The starting design was an antibody Fv modelled against an arginine-rich, largely helical face of a DNA-binding XRE family transcriptional regulator from Microbacteriaceae.

Target: MTAQAADAARILGQQIRLARHANRMTAARLAELVDVSPRVITLIERGDPAVSLGNVLNAATHAGVPLFDITDPKTLSRMRQQGEQALTLVPSNVRNRRERELDGDF

Starting design: VH: EVQLVQSGAEVKKPGSSVKVSCKASGGTFSMNVGSWVRQAPGQGLEWMGVIDPYKGTTNYAQKFQGRVTITADESTSTAYMELSSLRSEDTAVYYCARSISTDEPHLSWGQGTLVTVSS VL: NFMLTQPHSVSESPGKTVTISCTRSSGSIDDSIIQWYQQRPGSAPTTVIYEDIERFSGVPDRFSGSIDSSSNSASLTISGLKTEDEADYYCQSYDYSLKVWVFGGGTKLTVL

Predicted structure:
């Protein structure tokens, strides 16, 4: 694991812990919300890389940590949808032009 | 760093009550919870209970349930532990300890308050 | 309801390494989050290790914590032993079902 990735995991864990404390939430309460043991919450907040990504992200959202600087579920979903569009190799207007050229239609 | 300063030593008779104070400096109790731990002469550490002053909730070890009352005054950053119906077995040094949450580690400790119960 | 069992005393020479054990009586140590506290004679306890392995601020790196699932125990290891390490050491964990803190019985470390 790179030093940068290790630092990133620790920083996210720190953000989760700080947000949980700001909400006056015990480790046991966050564990209930994520459906894990309190030890898993400690591992997440310590940045342990062996914890599943799903558990880390669930803990972040329940503690109110902005993911990609976003807290609103609809805005996050919109960002995902924009990413799906960006993964296409042919934008809509470019694809329409290519189809006309291949068909001989203009 | 948060420092915890406790009230002075006390000598009490059996059947009476004692109230020990713990004042925090360098922080507020609105961000910190307070545990109380005692140590009888030559014995180990024994956890008594905790208060979360933000939520106003307490939790006590079963052994002390009904005899211990832990309170906090956020305006003075001071926590209190009162133990009633004192017996000679309650002779101990009483410590306050600070944590961020009720199920998180004790981070700092007061200097201790000796309470002697003798007839 | 679990107990944390520690040896009553351990001793070792300066410069050597000592390990203090903390065994959980029922349930798994893997369900515990272990703290270690040091108490020098006549003084209040101070935090040495929290969350199994994390050193508290100012604690030298010759102090380390570990968990051993096979023996159902936690350990505090002190290397390069110094006379100033002579103290009582307590392990601690939270009981999530009873919502209480549990201390081990304590271990007196003597540096000969």
């Amino acid at each position: 694991m790179t030093a940068q990735a290790a630092d990133a995991a620790r920083i996210l864990g720190q953000q989760i812990r700080l947000a949980r404390h700001a909400n006056r939430m015990t480790a046991a309460r966050l564990a209930e919300l994520v459906d894990v043991s309190p030890r898993v919450i400690t591992l997440i907040e310590r940045g342990d890389p062996a914890v599943s990504l799903g558990n880390v992200l669930n803990a972040a959202t329940h503690a109110g940590v902005p993911l990609f600087d976003i807290t609103d579920p609809k805005t996050l979903s919109r960002m995902r949808q924009q990413g799906e569009q960006a993964l296409t190799l042919v934008p809509s207007n470019v694809r329409n032009r290519r189809e006309r050229e291949l068909d001989g239609d203009f | 760093e948060v420092q915890l300063v406790q009230s002075g030593a006390e000598v009490k008779k059996p059947g009476s009550s004692v109230k020990v104070s713990c004042k925090a400096s360098g922080g507020t109790f609105s961000m910190n919870v307070g545990s109380w731990v005692r140590q009888a002469p030559g014995q180990g550490l024994e956890w008594m209970g905790v208060i979360d002053p933000y939520k106003g909730t307490t939790n006590y070890a079963q052994k002390f349930q009904g005899r211990v009352t832990i309170t906090a005054d956020e305006s003075t950053s001071t926590a209190y532990m009162e133990l009633s119906s004192l017996r000679s077995e309650d002779t101990a040094v009483y410590y306050c300890a600070r944590s961020i949450s009720t199920d998180e580690p004790h981070l700092s400790w007061g200097q201790g308050t000796l309470v002697t119960v003798s007839s | 309801n679990f107990m944390l069992t520690q040896p009553h005393s351990v001793s070792e020479s300066p410069g050597k390494t000592v390990t203090i054990s903390c065994t959980r009586s029922s349930g798994s140590i893997d369900d515990s989050i272990i703290q270690w506290y040091q108490q020098r004679p006549g003084s209040a306890p101070t935090t040495v290790i929290y969350e199994d392995i994390e050193r508290f601020s100012g604690v030298p790196d010759r102090f380390s914590g570990s968990i051993d699932s096979s023996s159902n125990s936690a350990s505090l290891t002190i290397s390069g032993l110094k006379t100033e390490d002579e103290a009582d050491y307590y392990c601690q964990s939270y009981d999530y079902s009873l919502k209480v803190w549990v201390f081990g019985g304590g271990t007196k470390l003597t540096v000969l």

Binder residues carry H: (heavy chain) or L: (light chain), target residues have no prefix, and numbering is sequential along each chain. The third heavy-chain loop lay against Arg20, His21 and Thr26 to Ala28, while H:Tyr54 rested on Arg24. The light chain covered Pro38 and Thr42 and formed salt bridges with Arg17, Arg39 and Arg46. However plausible, all structures and binding effects described here were computed, not measured.

The first variant, H:His106Phe, changed a residue with no stable target contact. It scored above the start and was carried forward. Phenylalanine made no stable contact either, so the contacts did not explain the gain.

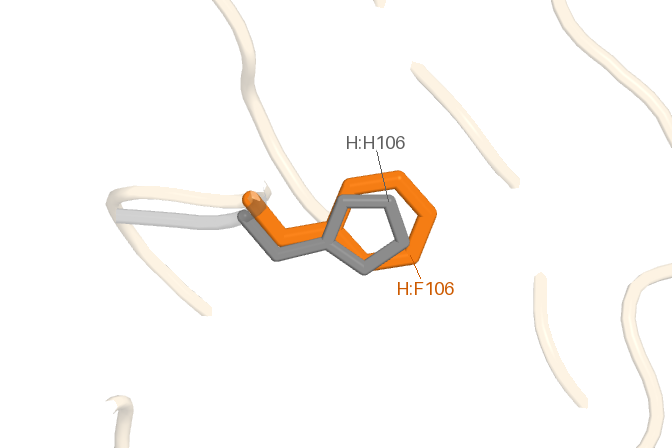
H:His106Phe, with the old side chain gray and the new one orange; target residues, blue in other close-ups, are too distant to appear. The close-ups each come from a single predicted structure, whose polar contacts are dashed; only those that persist from model to model count as bonds in the text.

H:Asp103Ser replaced an aspartate that lay against Thr26 and Ala27 and hydrogen-bonded to the backbone of Ala27 and Ala28. The predicted effect was strongly negative, and the variant could not be placed reliably. A carboxylate can accept hydrogen bonds from neighboring backbone amides, which the shorter, neutral serine probably could not span.

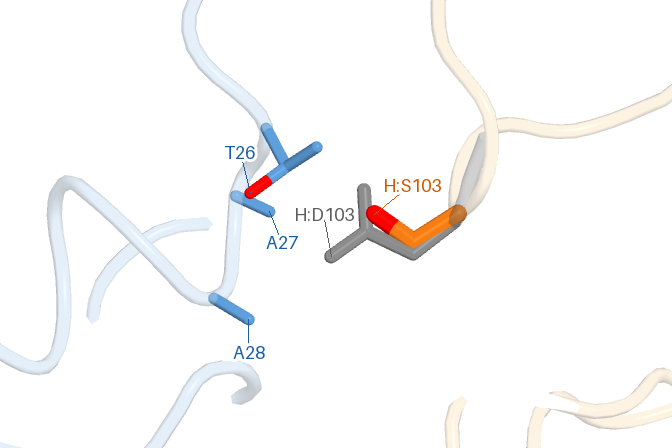
H:Asp103Ser laid onto the earlier pose, beside Thr26, Ala27 and Ala28.

L:Asp52Gln altered the salt-bridge partner of Arg39. It scored far below the best design so far. Glutamine only grazed Arg39, Thr42 and Arg46, and a new backbone hydrogen bond from L:Asp30 to Arg39 apparently could not replace the charge pair.

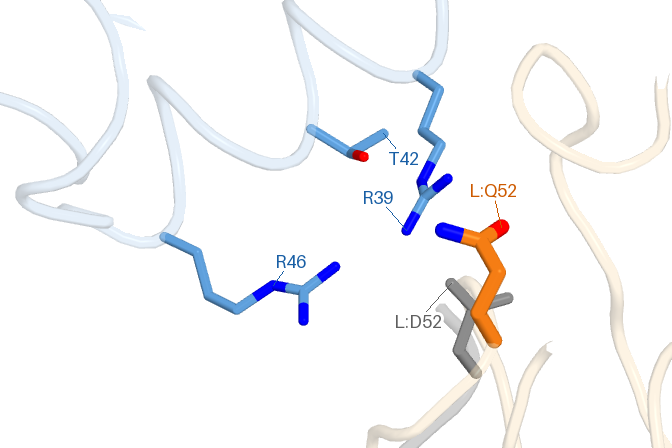
L:Asp52Gln with Arg39, Thr42 and Arg46.

L:Glu54Asp shortened an acid that leaned on Arg46 and formed a salt bridge with it. The predicted effect was neutral, and glutamate stayed. Aspartate hardly reached Arg46, suggesting that this bridge mattered less than the one to Arg39.

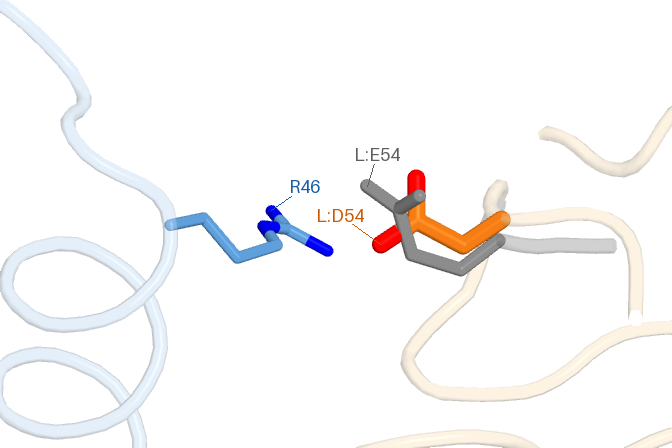
L:Glu54Asp beside Arg46.

L:Asp52His again replaced the acid paired with Arg39. It underperformed in silico. Histidine lay against Arg39 and hydrogen-bonded to it, while H:Met31 gained contact with Arg24. Both substitutions at L:Asp52 thus pointed to a need for negative charge, beyond mere polarity.

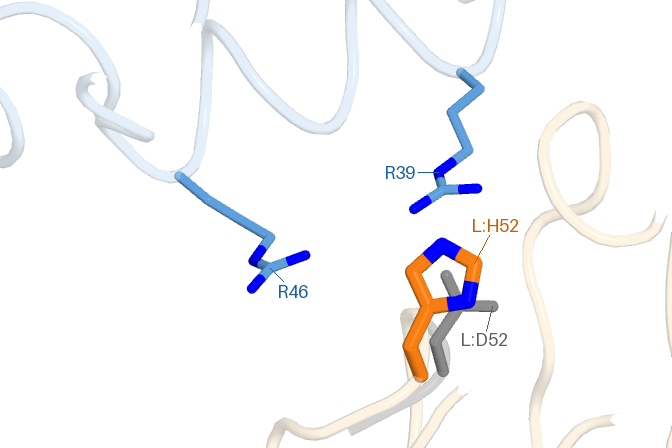
L:Asp52His with Arg39 and Arg46.

L:Ser32Asp + L:Ile33Leu + L:Glu54Thr changed a serine now grazing Arg39, an isoleucine resting on Pro38 and Arg39, and the acid paired with Arg46. The set was predicted to weaken binding greatly. No dependable arrangement emerged to show which mutation was responsible.

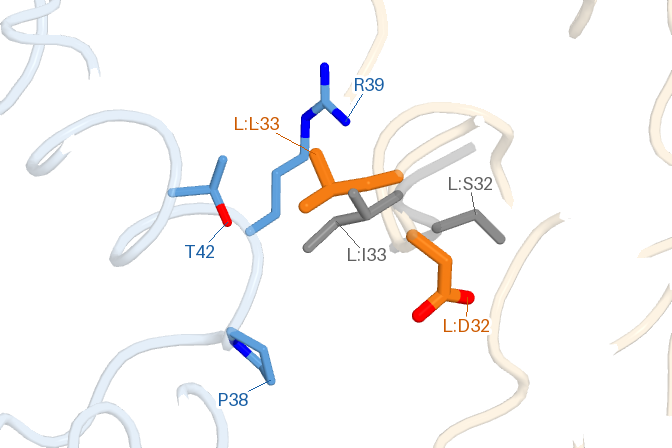
L:Ser32Asp + L:Ile33Leu near Pro38, Arg39 and Thr42.

H:Asn32Asp + H:Asp103Arg + L:Glu54Asp altered a faint contact with Arg24, the backbone bonds to Ala27 and Ala28, and the Arg46 bridge. The variant scored far below the best design so far and had no reliable placement. Arginine was the likeliest cause, since it cannot accept hydrogen bonds as aspartate does, and L:Glu54Asp alone had been neutral.

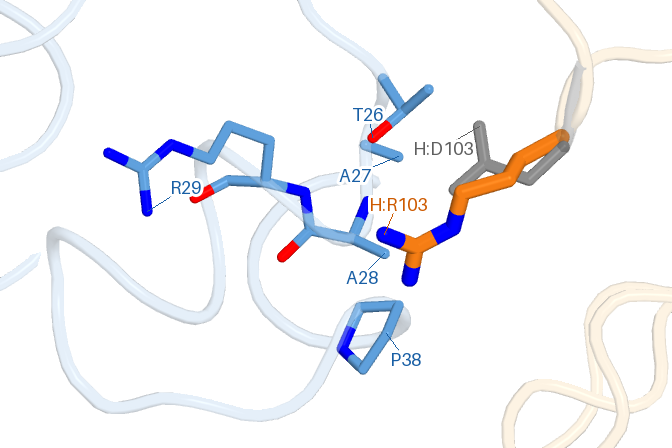
H:Asp103Arg laid onto the earlier pose, near Thr26 to Arg29 and Pro38.

In H:Asn32Asp + L:Ile33Leu, the original asparagine brushed Arg24 and the isoleucine sat on Pro38 and Arg39. The pair was expected to hurt severely, and its binding geometry was uncertain. Each mutation had appeared in another unfavorable set, but neither was tested alone.

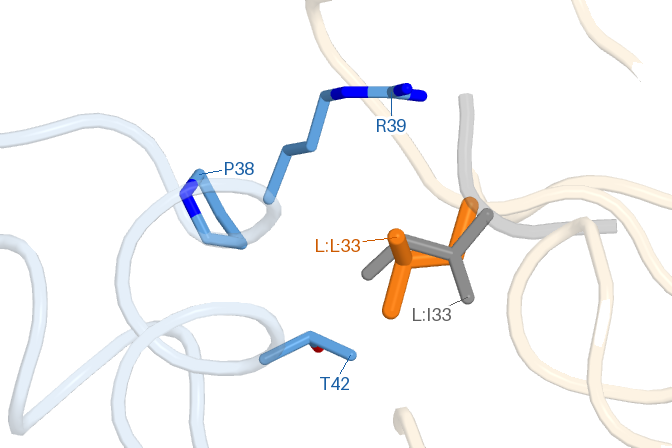
L:Ile33Leu with Pro38, Arg39 and Thr42.

H:Tyr54Asn + H:Ile100Val + H:Ser101Pro replaced residues touching Arg24, His21 and Thr26, respectively. It underperformed badly in silico. Asparagine hydrogen-bonded to Arg24 and proline touched His21 and Arg24 to Thr26, but valine lost His21 and L:Glu54 stopped resting on Arg46. Lost packing or a loop constrained by proline may have outweighed the added contacts.

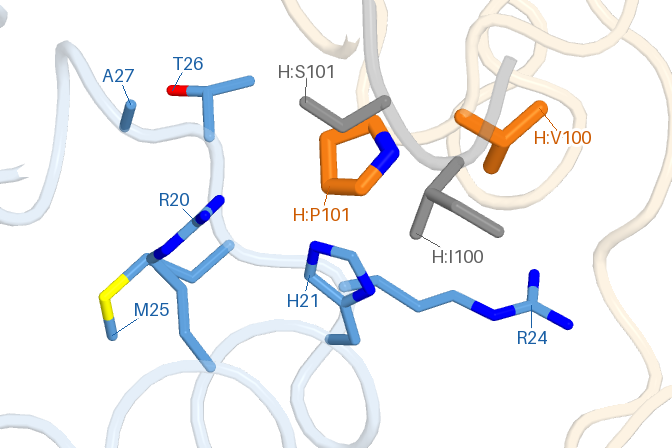
H:Ile100Val + H:Ser101Pro with Arg20, His21 and Arg24 to Ala27.

H:Met31Asp + H:Ser101Thr changed a methionine without a steady partner and the serine against Thr26. The predicted effect was positive, making this the best design so far. Aspartate formed a salt bridge with Arg24, while threonine kept the Thr26 contact. The new charge pair was a plausible reason, although the mutations were not separated.

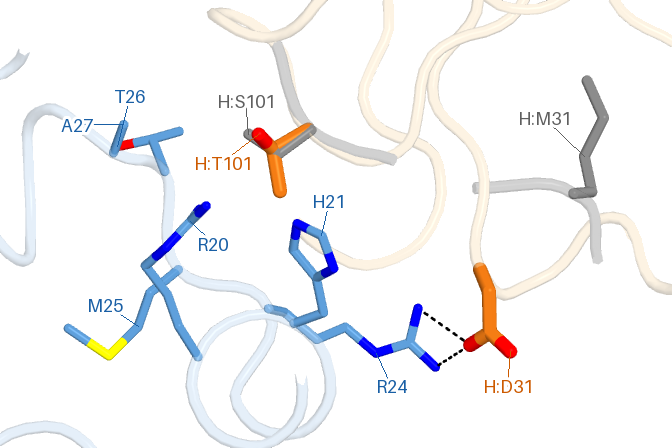
H:Met31Asp + H:Ser101Thr with Arg20, His21 and Arg24 to Ala27.

H:Asp31Ala + H:Thr102Tyr + L:Ile53Tyr replaced that new acid, a threonine grazing Thr26 and an isoleucine lying on Arg46. It scored below the best design so far. H:Tyr102 settled against Thr26, but alanine scarcely reached Arg24, H:Lys55 lost its hold on that arginine, and L:Tyr53 found no steady partner. The losses at Arg24 and Arg46 probably dominated.

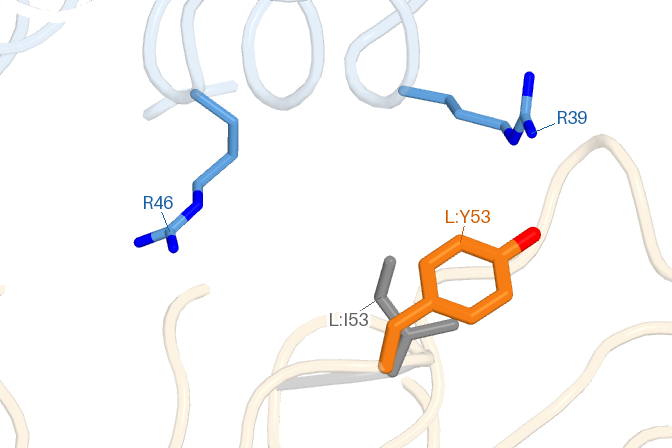
L:Ile53Tyr with Arg39 and Arg46.

H:Ile100Leu + L:Ile33Glu exchanged isoleucines touching His21 and Arg39, respectively. The pair was predicted to weaken binding sharply. Leucine still met His21, glutamate paired with Arg39 and hydrogen-bonded to Thr42, and the L:Asp30 backbone bonded to Arg39. However, L:Glu54 lost Arg46 and H:Lys55 no longer leaned on Arg24, so accommodating the new side chains may have shifted the wider interface.

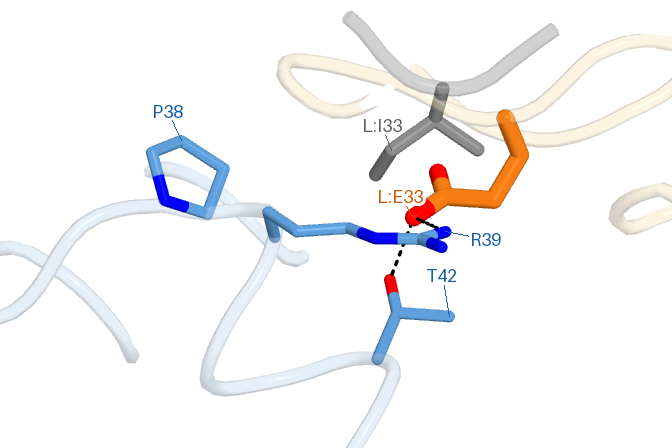
L:Ile33Glu with Pro38, Arg39 and Thr42.

H:Ser30Thr + H:Asp31Lys + H:Glu104Thr changed a serine whose backbone bonded to Arg24, the acid paired with Arg24, and a glutamate engaging Arg20 and His21. The predicted effect was strongly negative, with no trustworthy model of the complex. Removing two acids and adding a lysine likely suited this positive surface poorly.

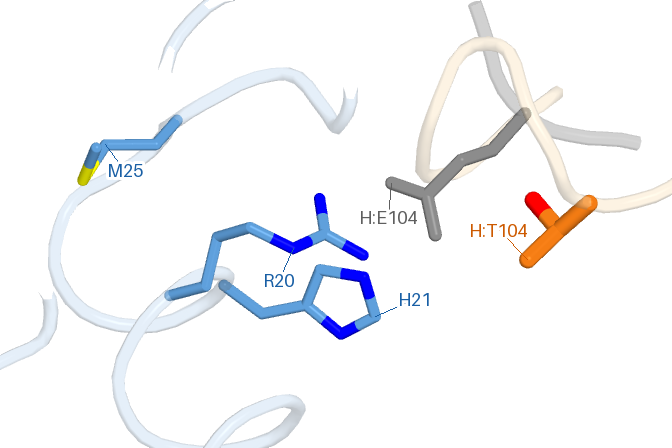
H:Glu104Thr laid onto the earlier pose, beside Arg20, His21 and Met25.

H:Ser30Arg + H:Tyr54Lys + L:Phe56Pro replaced two neighbors of Arg24 and a phenylalanine with no stable contact. The variant underperformed in silico. The new arginine only brushed Arg24, lysine put positive charge against it, and proline remained unengaged. H:Asp52 gained a bridge to Arg24, while H:Asp31 traded its own for a backbone hydrogen bond. Charge repulsion was a likely cost.

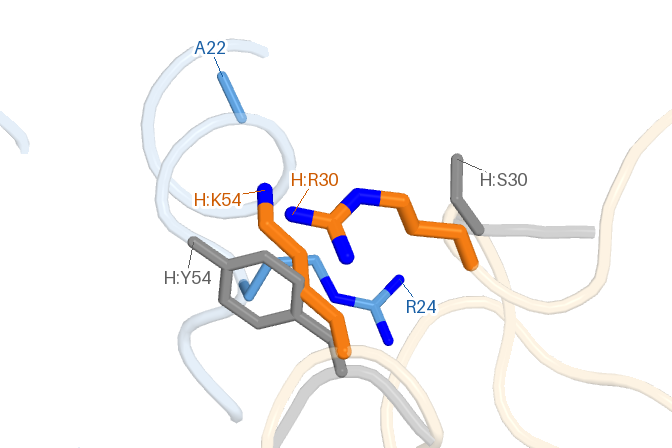
H:Ser30Arg + H:Tyr54Lys with Ala22 and Arg24.

H:Asp103Pro + L:Asp30Leu + L:Tyr96Phe altered the acid holding the Ala27 and Ala28 backbone, another grazing Arg39, and a tyrosine on Ala28 and Pro38. The set was expected to hurt greatly and could not be positioned with confidence. Proline's inability to supply the aspartate's hydrogen bonds probably contributed.

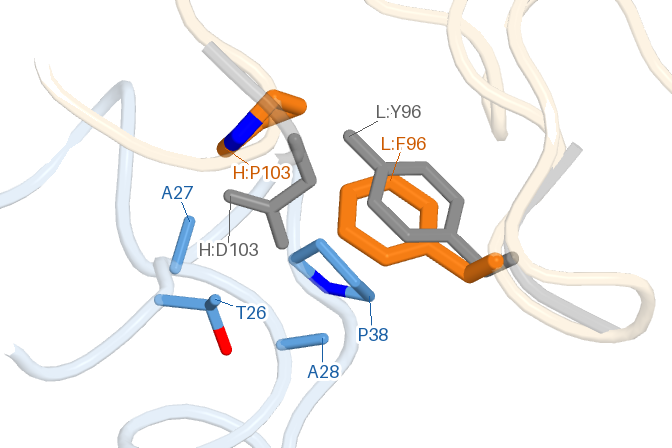
H:Asp103Pro + L:Tyr96Phe laid onto the earlier pose, with Thr26 to Ala28 and Pro38.

H:Glu104Asp + L:Ile33Val + L:Glu51Asp trimmed three side chains: the first engaged Arg20 and His21, the second Arg39, and the third Arg17 and Thr42. The variant outperformed the best design so far in silico and replaced it. Both acids kept their contacts, and valine touched Thr42 as well as Arg39. L:Asp52 added a bridge to Arg46, L:Glu54 switched from Arg46 to Arg10, and L:Tyr96 left Ala28. The shorter residues may together have allowed better charge pairing.

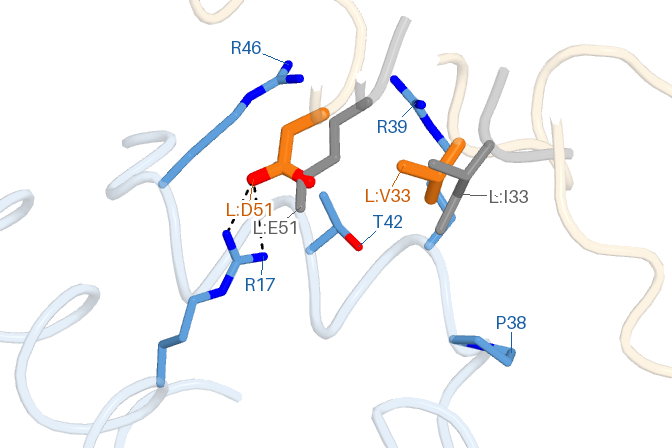
L:Ile33Val + L:Glu51Asp with Arg17, Pro38, Arg39, Thr42 and Arg46.

H:Tyr54Glu + H:Asp103His replaced the ring on Arg24 and the aspartate bonded to Ala27 and Ala28. It scored far below the best design so far, and its placement was unresolved. As in every variant lacking H:Asp103, losing the carboxylate was a likely cause.

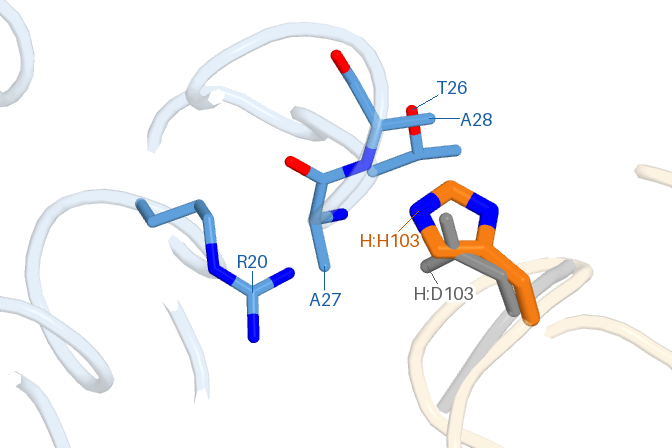
H:Asp103His laid onto the earlier pose, with Arg20 and Thr26 to Ala28.

The best design overall carried H:Met31Asp + H:Ser101Thr + H:Glu104Asp + H:His106Phe + L:Ile33Val + L:Glu51Asp. It scored far above the start, with a confidently predicted interface.

Final design: VH: EVQLVQSGAEVKKPGSSVKVSCKASGGTFSDNVGSWVRQAPGQGLEWMGVIDPYKGTTNYAQKFQGRVTITADESTSTAYMELSSLRSEDTAVYYCARSITTDDPFLSWGQGTLVTVSS VL: NFMLTQPHSVSESPGKTVTISCTRSSGSIDDSVIQWYQQRPGSAPTTVIYDDIERFSGVPDRFSGSIDSSSNSASLTISGLKTEDEADYYCQSYDYSLKVWVFGGGTKLTVL

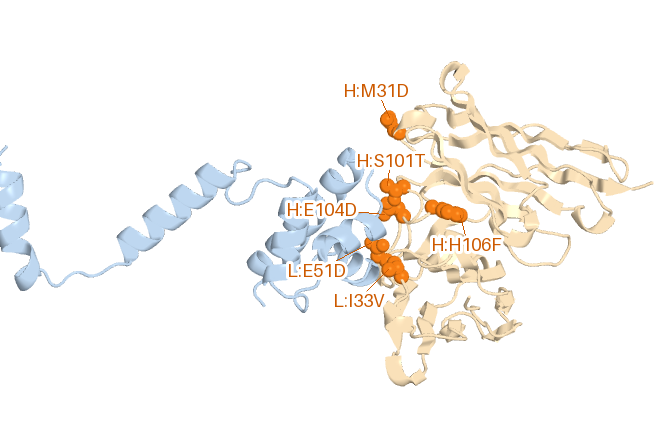
The final complex, with the target pale blue, the binder pale orange and the mutated side chains as orange spheres.

Against this target, the predictions favored well-placed acids. Single mutations gave the clearest support to H:Asp103, on the Ala27 and Ala28 backbone, and L:Asp52, facing Arg39. Combinations supported H:Asp31 at Arg24, H:Asp104 at Arg20 and His21, and L:Asp51 at Arg17, while L:Glu54 tolerated shortening.

Around those charges, the favored design kept packing side chains: H:Tyr54 on Arg24, H:Ile100 on His21, H:Thr101 on Met25 and Thr26, a compact L:Val33 on Arg39 and Thr42, and L:Ile53 on Arg46. H:Phe106 was preferred without steady contact. The predictions argued against removing the key carboxylates and, from combinations only, against adding positive charge near Arg24 or putting leucine or glutamate in place of L:Ile33. They also disfavored variants in which new contacts came with a loosened hold on His21 or Arg24.